Antibody Fv variants against the bacterial ribonuclease P protein component

The chosen face of the ribonuclease P protein component mixes lysine, arginine and histidine with nonpolar side chains and exposed backbone. An antibody must cover the oily patches while supplying partners for the polar groups it takes out of water. Structure-based predictions, rather than experiments, were the source of every pose and binding effect described here.

Target sequence: MSEALKKTSRLLEKADYEHVFKKGLRHHGKYFLVIVCPNELETARVGVVVSRKVSPRAVVRNQIKRQIRESFRRKKNLLKGLDFVVVAKNAAAGIDRLTLRSSLESYWRKNSDNVY

Starting Fv: VH: EVQLQESGPSLVKPSQTLSLTCSVTGDSVENVEFSWIRKFPGNKLEYMGYINFFGKIYYHPSLKSRISITRDTSKNQHYLQLSSVTTEDTATYYCANLTLQYWGEGTLVTVSA VL: DIVLTQSPATLSVTPGDSVSLSCRASQSVSMYLHWYQQKSHESPRLLIKYASMRESGIPSRFSGSGSGTDFTLSINSVETEDFGMYFCQQGYDLPLTFGGGTKLEIK

Predicted starting complex, target first:
């Protein structure tokens, strides 16, 4: 069963991104910086940041954004009550989809274990 | 796992510039964003400032005229400079990741004539 | 700046006792309150994040509670390795600020 990430599971407003940037704790990996803070919702939400420094090509940036959202969508039920911002690092450009997915899934598991 | 180590002189004279280096080692998946904190005699902790992933800098307002935080990602190093020091700047100085989840060992700096 | 007031300044206890440490903020910090331990000659170690979430590797005898302005760190059945300083830190607004600390010492 495959489904697109609904708007209720996305950070849509600049203020929501800023809140997570200001107050969220940082988790670094090779390809991504993941910032997480609690929300007071029944859902998990994700924002994505892929700057031109990662790739000047919009197609590449959008591919990375889709990988982040697809990975989050599959795990979001384990992450309820948390807001995430995922910032792509330069190393994320040109890396295969399986490797990016593995990296992200490691973060989702780590943060679901820490939410008690 | 990331490890942080502060280094620099342990004694600085008043009016001089205090310069410290934070070296990042281990599985250095991130070496670009960090904070500086100091602990005064008497256990008072003061947040000094940060440089974040995008290179944006924050300085504590009380230090803004005297402080500089910079980095050299090719050397896995972060730098603190504090100019025009007085004896009131005597403290243990720590570097830490941006949100203070893990800290360096700290280095005592004494400001004395 | 947001002022954090910790009490008591010192707790003298015997191993096996249960204790509670208080941190009060001068204004609401929501749940953005973190607890650290610092033992002699060591750097601070994060224990509790977001008021109540234990950091990975922290023993279950440590717990945190509270929100807004009043926060508590609880240690159920103190062990000999738990003696040292405990600080709260708010992550709500810049500059980040710390409490004055509570010293947990052997009686």

Numbering runs sequentially along each chain. Antibody residues are marked heavy or light, and unmarked residues belong to the target. Each variant was built on and compared with the incumbent, the best design so far.

1. Heavy Glu33Trp + heavy Leu98Tyr + heavy Gln101Met + light Met53Ala. Heavy Glu33 had a salt bridge to Arg26 and a hydrogen bond to His28. Heavy Leu98 lay against Arg26, heavy Gln101 bonded to its backbone, and light Met53 grazed Pro38. Predicted binding was far weaker, and no reliable pose emerged. Stripping Arg26 of its polar partners was a plausible cause, though no replacement was isolated.

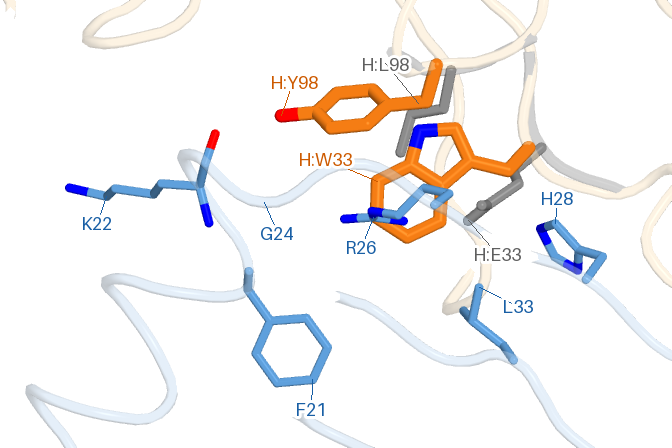
Heavy Glu33Trp + heavy Leu98Tyr overlaid on the incumbent's pose near Arg26 and His28, with old side chains gray, new ones orange and target residues blue. Throughout, dashed lines are the polar contacts of just the one model drawn; a bond that most other predictions lack is treated as absent in the text.

2. Light Tyr50Val. This CDR-L2 tyrosine rested against Leu25, Cys37 and Pro38 and hydrogen-bonded to the backbone of Leu25 and Val36. The variant ranked far worse. Valine kept only Pro38, probably because it lacked both the ring's reach and its hydroxyl.

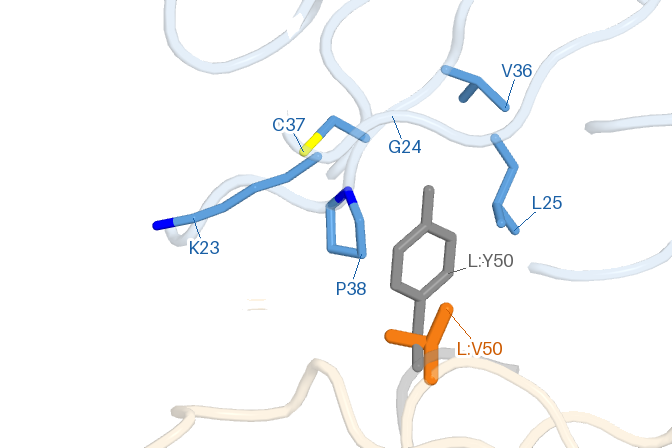
Light Tyr50Val beside Leu25, Val36, Cys37 and Pro38.

3. Heavy Thr99Ser + heavy Gln101Gly + light Tyr32Ala + light Ser56Arg. Both heavy residues touched Leu25 and bonded to the Arg26 backbone. Light Tyr32 engaged His19 and Lys23, while light Ser56 had no lasting contact. This was a much poorer predicted binder, with no dependable pose. Truncating the glutamine and tyrosine together may have removed too much interface.

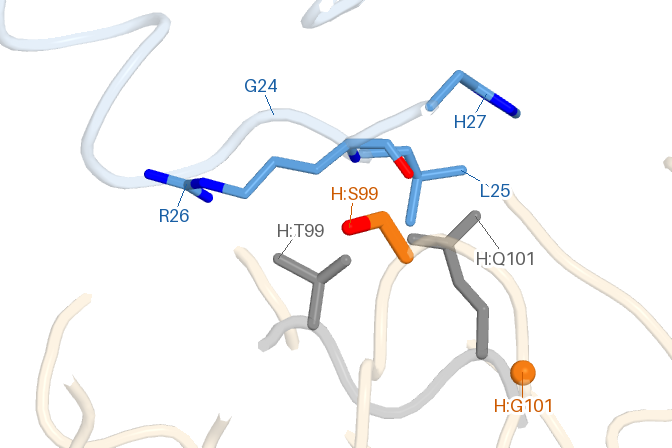
Heavy Thr99Ser + heavy Gln101Gly near Leu25 and Arg26.

4. Heavy Thr99Ser. This CDR-H3 threonine, which met Leu25 and the Arg26 backbone, was now replaced alone. The modelled interaction got stronger, and the variant became the incumbent. Serine kept both contacts, and light Asp93 gained a salt bridge to Lys22. Losing a methyl group may have let the Fv settle differently. The result also pointed to the other replacements as the trouble in variant 3.

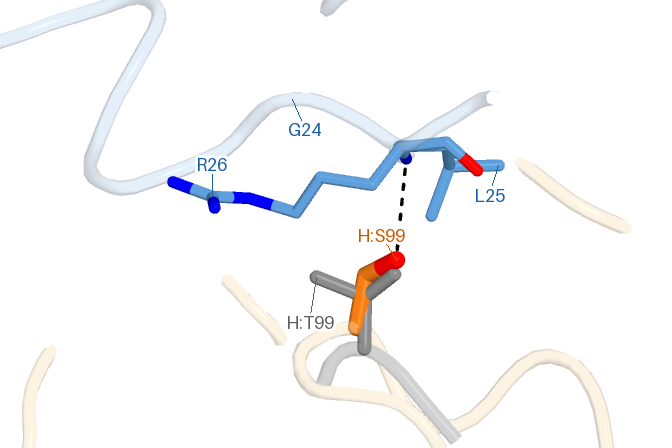
Heavy Thr99Ser beside Gly24, Leu25 and Arg26.

5. Heavy Glu33Met. The CDR-H1 glutamate paired with Arg26 and hydrogen-bonded to His28. The variant was predicted to bind far more weakly and could not be placed with confidence. Methionine is similar in size but uncharged, which suggested that the carboxylate was what mattered.

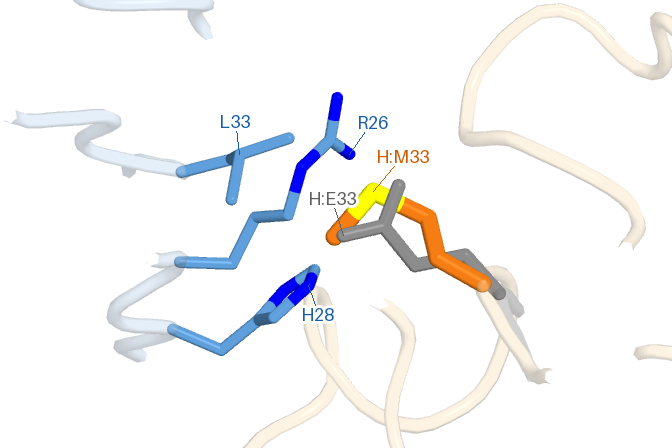
Heavy Glu33Met overlaid on the incumbent's pose near Arg26 and His28.

6. Heavy Val29Leu. The valine touched His28, Gly29 and Lys30, and its backbone bonded to Lys89. The ranking hardly moved, so valine stayed. Leucine lost His28 but kept the rest, and light Met31 reached Tyr116. The extra carbon apparently offered no net benefit.

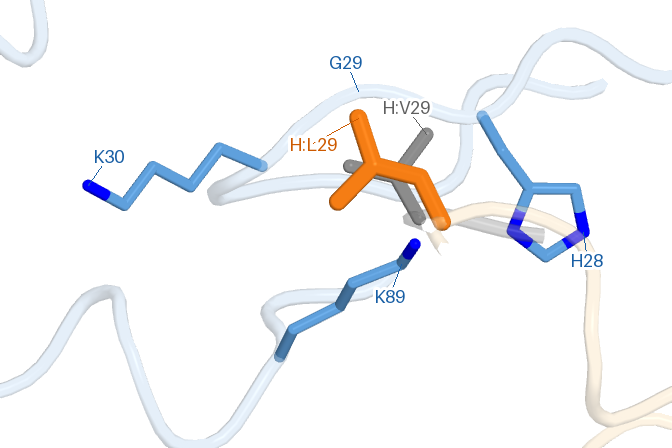
Heavy Val29Leu near His28, Gly29, Lys30 and Lys89.

7. Heavy Phe54Trp + heavy Ser99Trp + light Tyr50Glu + light Asp93Pro. Heavy Phe54 sat against Phe21, Val49 and Val87, and heavy Ser99 against Leu25. Light Tyr50 covered Leu25, Cys37 and Pro38, and light Asp93 paired with Lys22. The modelled interaction got much weaker, leaving no trustworthy pose. Losing the tyrosine could have sufficed, given variant 2, though the tryptophans may also have crowded the interface.

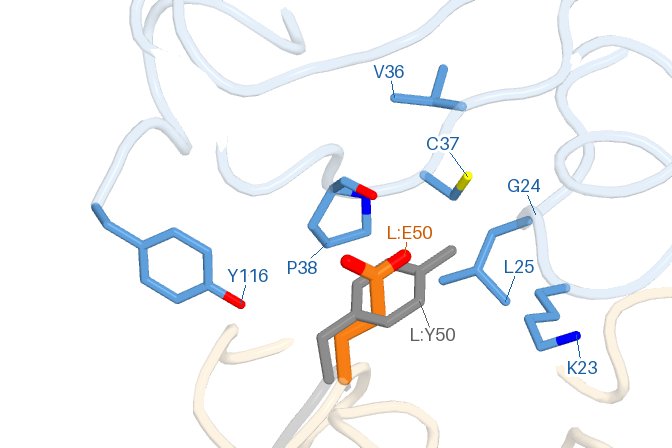
Light Tyr50Glu overlaid on the incumbent's pose near Leu25, Val36 and Pro38.

8. Heavy Gln101His + light Met31Arg + light Ser52Phe + light Gly91Tyr. Heavy Gln101 met Leu25 and the Arg26 backbone, and light Met31 met Pro38 and Glu40. Light Ser52 skimmed Tyr116, and light Gly91 skimmed Lys22 and Lys23. The variant ranked worse. The histidine kept the backbone bond but traded Leu25 for His27, and the arginine lost Glu40 despite their opposite charges. These losses may have outweighed the new tyrosine's contact with Lys23.

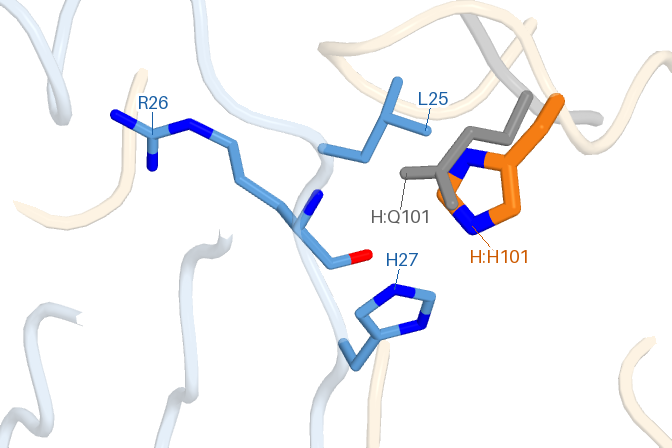
Heavy Gln101His beside Leu25, Arg26 and His27.

9. Heavy Asn31Tyr + heavy Phe53Leu + heavy Gly55Glu + light Gly91Ala. Heavy Phe53 lay against Leu33, Val87 and Lys89. Heavy Asn31 and heavy Gly55 had no stable contacts, and light Gly91 only brushed Lys22 and Lys23. This was a better predicted binder, and all four replacements were carried forward. The new tyrosine lay along Lys89 and hydrogen-bonded to Asn90, while the leucine kept only Leu33. Heavy Asp27 gained bonds to His28 and Lys89 as heavy Val29 lost its packing. A better-seated CDR-H1 was a likely explanation, but credit could not be divided.

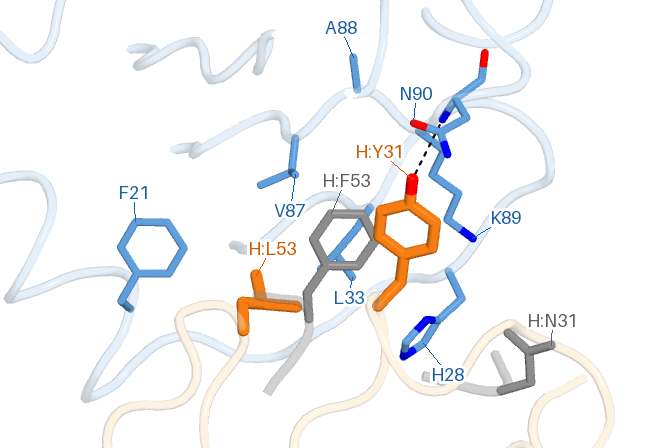
Heavy Phe53Leu + heavy Asn31Tyr near Leu33, Val87, Lys89 and Asn90.

10. Light Tyr50Gly. The tyrosine covered Leu25 and Pro38 and bonded to the backbone of Lys23, Leu25 and Val36. Without it, predicted binding was far weaker. Glycine made no persistent contact, and heavy-chain contacts with Asn90, Leu33 and His28 were also lost, suggesting that the ring helped position the whole Fv.

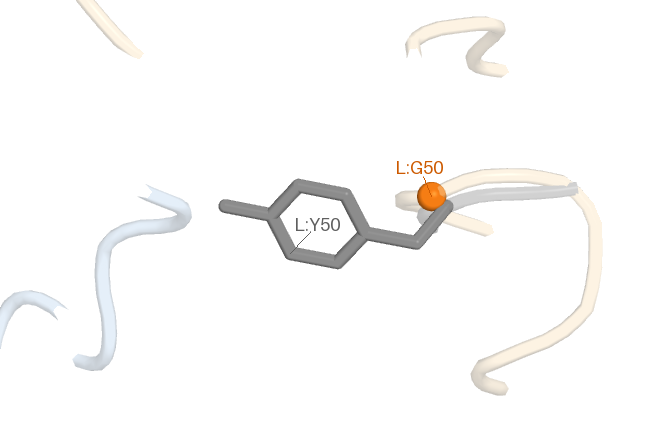
Light Tyr50Gly with the incumbent overlaid on the variant's pose and no target residue close enough to draw.

11. Heavy Ser99Thr + light Glu55Asp. The serine now touched only Leu25, and the glutamate had no regular partner. Predicted binding was essentially unchanged, and the incumbent stood. Threonine also touched Leu25, and aspartate stayed unengaged. Serine's earlier advantage therefore seemed to depend on context.

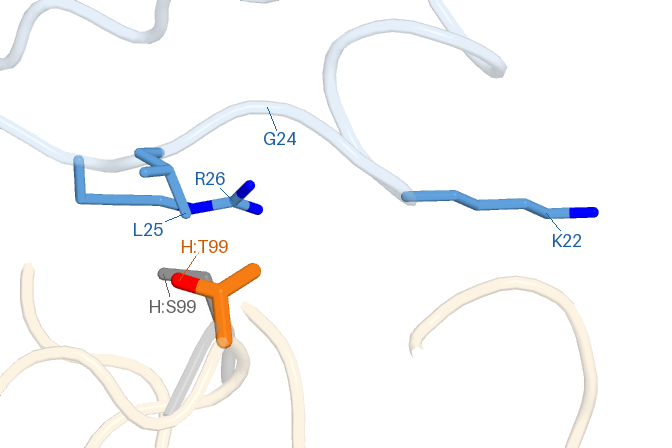
Heavy Ser99Thr near Gly24, Leu25 and Arg26.

12. Light Tyr50Asp. The replaced ring again had covered Leu25 and Pro38, with backbone hydrogen bonds nearby. The variant ranked far worse and yielded no credible pose. Although the target is basic overall, this patch is largely nonpolar and probably suited a short carboxylate poorly.

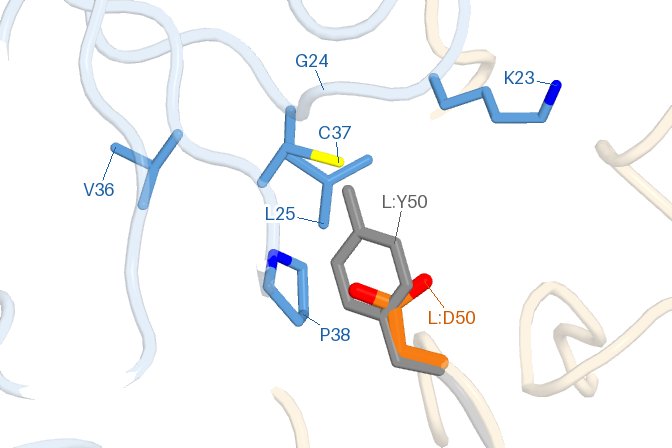
Light Tyr50Asp overlaid on the incumbent's pose near Leu25, Val36 and Pro38.

13. Heavy Phe34Ala + heavy Ser99Thr. The phenylalanine had no sustained target contact, and the serine touched Leu25. The variant was predicted to bind more tightly and became the incumbent. Threonine shifted to Lys23 and bonded to the Gly24 backbone. Heavy Val32 gained His28, while heavy Tyr31 gave up its bond to the Asn90 side chain. Since threonine had brought no evident gain in variant 11, the alanine may have helped indirectly by reshaping the loops, though it was never tested alone.

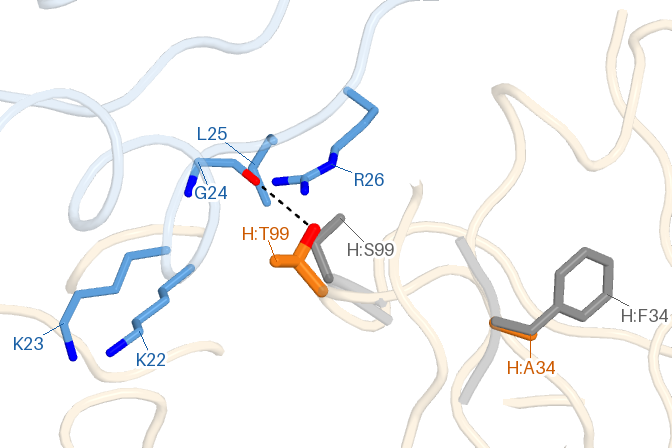
Heavy Ser99Thr + heavy Phe34Ala, with Lys23, Gly24 and Leu25 drawn.

14. Light Asp93Trp. By now this CDR-L3 aspartate only grazed Lys23. The variant ranked about the same and was not kept. Tryptophan made equally slight contact, so the position appeared to lie at the rim, where neither charge nor bulk counted for much.

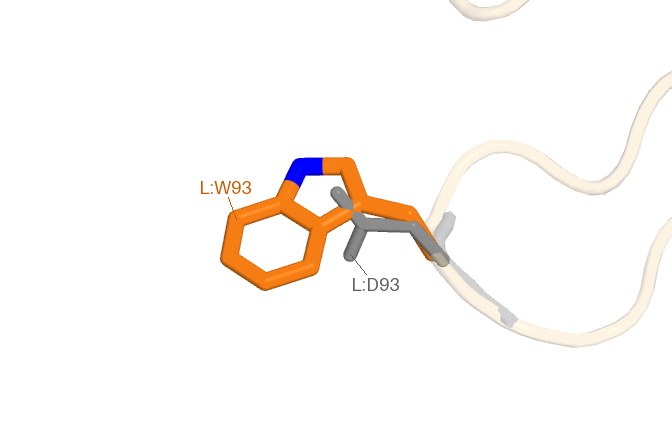
Light Asp93Trp, with no target residue close enough to draw.

15. Heavy Tyr31Glu + light Ser30Asn + light Met53Trp + light Tyr92Gln. Heavy Tyr31 engaged Lys89 and Asn90, and light Ser30 brushed Glu40. Light Met53 lay against Asn114 and Tyr116, and the light Tyr92 backbone bonded to Lys23. A much poorer predicted binder resulted. The glutamate turned to His28, which heavy Asp27 and heavy Val32 released, and the tryptophan moved to Pro38 and Leu82. The glutamine added a bond to Lys23, evidently too little to offset the rearrangement.

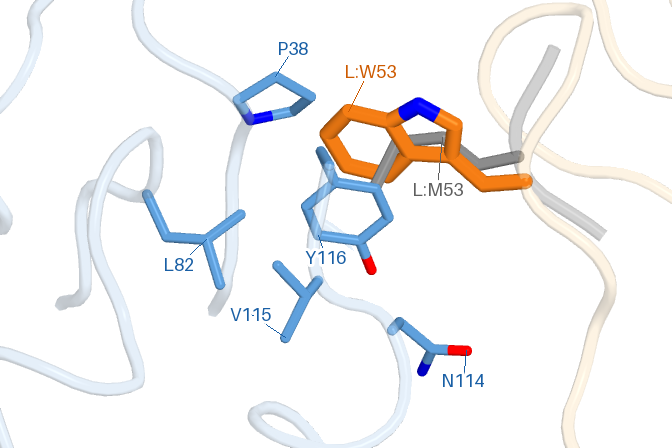
Light Met53Trp among Pro38, Leu82, Asn114 and Tyr116.

16. Heavy Asp27Glu + heavy Asn97Leu + light Tyr50Phe + light Met53Ile. Heavy Asp27 linked His28 and Lys89, and heavy Asn97 skimmed Arg26. Light Tyr50 met Leu25, Pro38 and the Lys23 backbone, while light Met53 met Asn114 and Tyr116. The modelled interaction got weaker. Phenylalanine preserved the packing without the hydrogen bond, glutamate kept Lys89 but lost His28, and isoleucine kept only Tyr116. The penalty was milder than for other replacements of light Tyr50, hinting that the ring supplied much of its value.

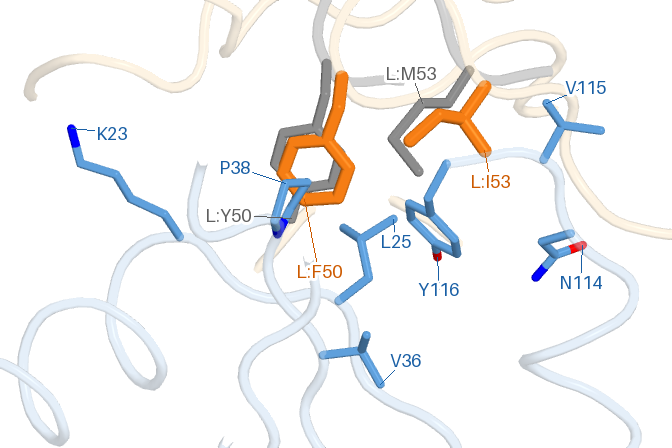
Light Tyr50Phe + light Met53Ile near Lys23, Leu25, Pro38 and Tyr116.

17. Heavy Tyr31Glu + heavy Gln101Val + light Tyr32Met + light Lys49Phe. Heavy Tyr31 held Lys89 and Asn90, and heavy Gln101 held Leu25 and Arg26. Light Tyr32 met His19 and Lys23, and framework residue light Lys49 touched Leu25. Predicted binding was weaker. The glutamate again failed to pair with Lys89, valine lost the Arg26 backbone bond, and methionine moved to Pro38. Heavy Asp27 also lost its partners. New contacts, including the phenylalanine's with His27, apparently did not repay these polar losses.

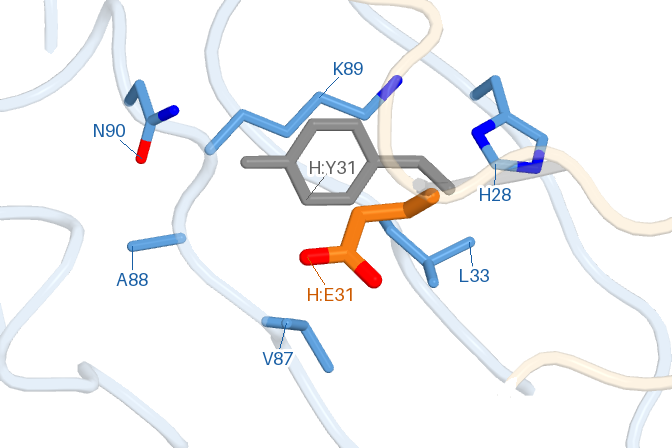
Heavy Tyr31Glu near His28, Leu33, Lys89 and Asn90.

18. Heavy Glu33Ile + light Asp93Glu. Heavy Glu33 formed its salt bridge with Arg26, and light Asp93 brushed Lys23. The variant ranked far worse. Isoleucine found no lasting partner, neighboring CDR-H1 contacts with His28 and Asn90 fell away, and the new glutamate stayed peripheral. In light of variants 5 and 14, the lost salt bridge was the probable cause.

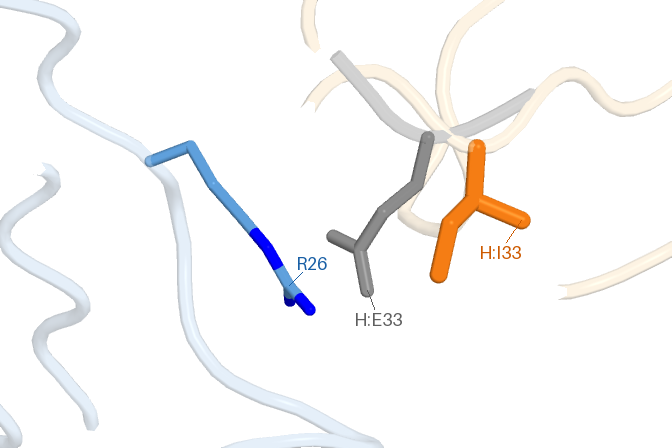
Heavy Glu33Ile beside Arg26.

The best design was variant 13, a far better predicted binder than the start, with a confidently modelled interface. It carried heavy Asn31Tyr + heavy Phe34Ala + heavy Phe53Leu + heavy Gly55Glu + light Gly91Ala, with heavy position 99 back at threonine.

Final Fv: VH: EVQLQESGPSLVKPSQTLSLTCSVTGDSVEYVEASWIRKFPGNKLEYMGYINLFEKIYYHPSLKSRISITRDTSKNQHYLQLSSVTTEDTATYYCANLTLQYWGEGTLVTVSA VL: DIVLTQSPATLSVTPGDSVSLSCRASQSVSMYLHWYQQKSHESPRLLIKYASMRESGIPSRFSGSGSGTDFTLSINSVETEDFGMYFCQQAYDLPLTFGGGTKLEIK

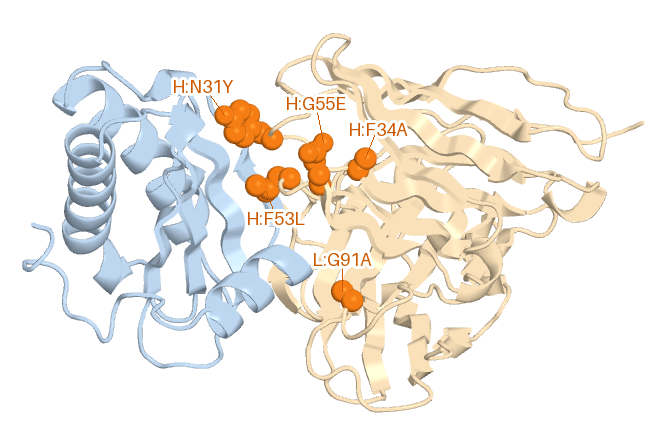
The whole final complex, with the target pale blue, the binder pale orange and side chains that differ from the start as orange spheres.

The predictions most clearly favored a carboxylate at heavy 33 facing Arg26, and a tyrosine at light 50 covering Leu25 and Pro38 while bonding to nearby backbone. On evidence from combined replacements, they also favored heavy Tyr31 against Lys89 and Asn90, heavy Asp27 between His28 and Lys89, heavy Gln101 at the Arg26 backbone, and light Tyr32 at His19 and Lys23. Nonpolar side chains at heavy 53 and 54 covered Phe21 in the final model. Heavy 99 accepted either small hydroxyl side chain, and heavy 29 and light 93 each tolerated a larger residue without gain. The predictions disfavored nonpolar replacements at heavy 33, small or acidic ones at light 50, and combinations that gave up established hydrogen bonds. Negative charge appeared useful where it met a specific basic partner, but did not substitute for an aromatic ring.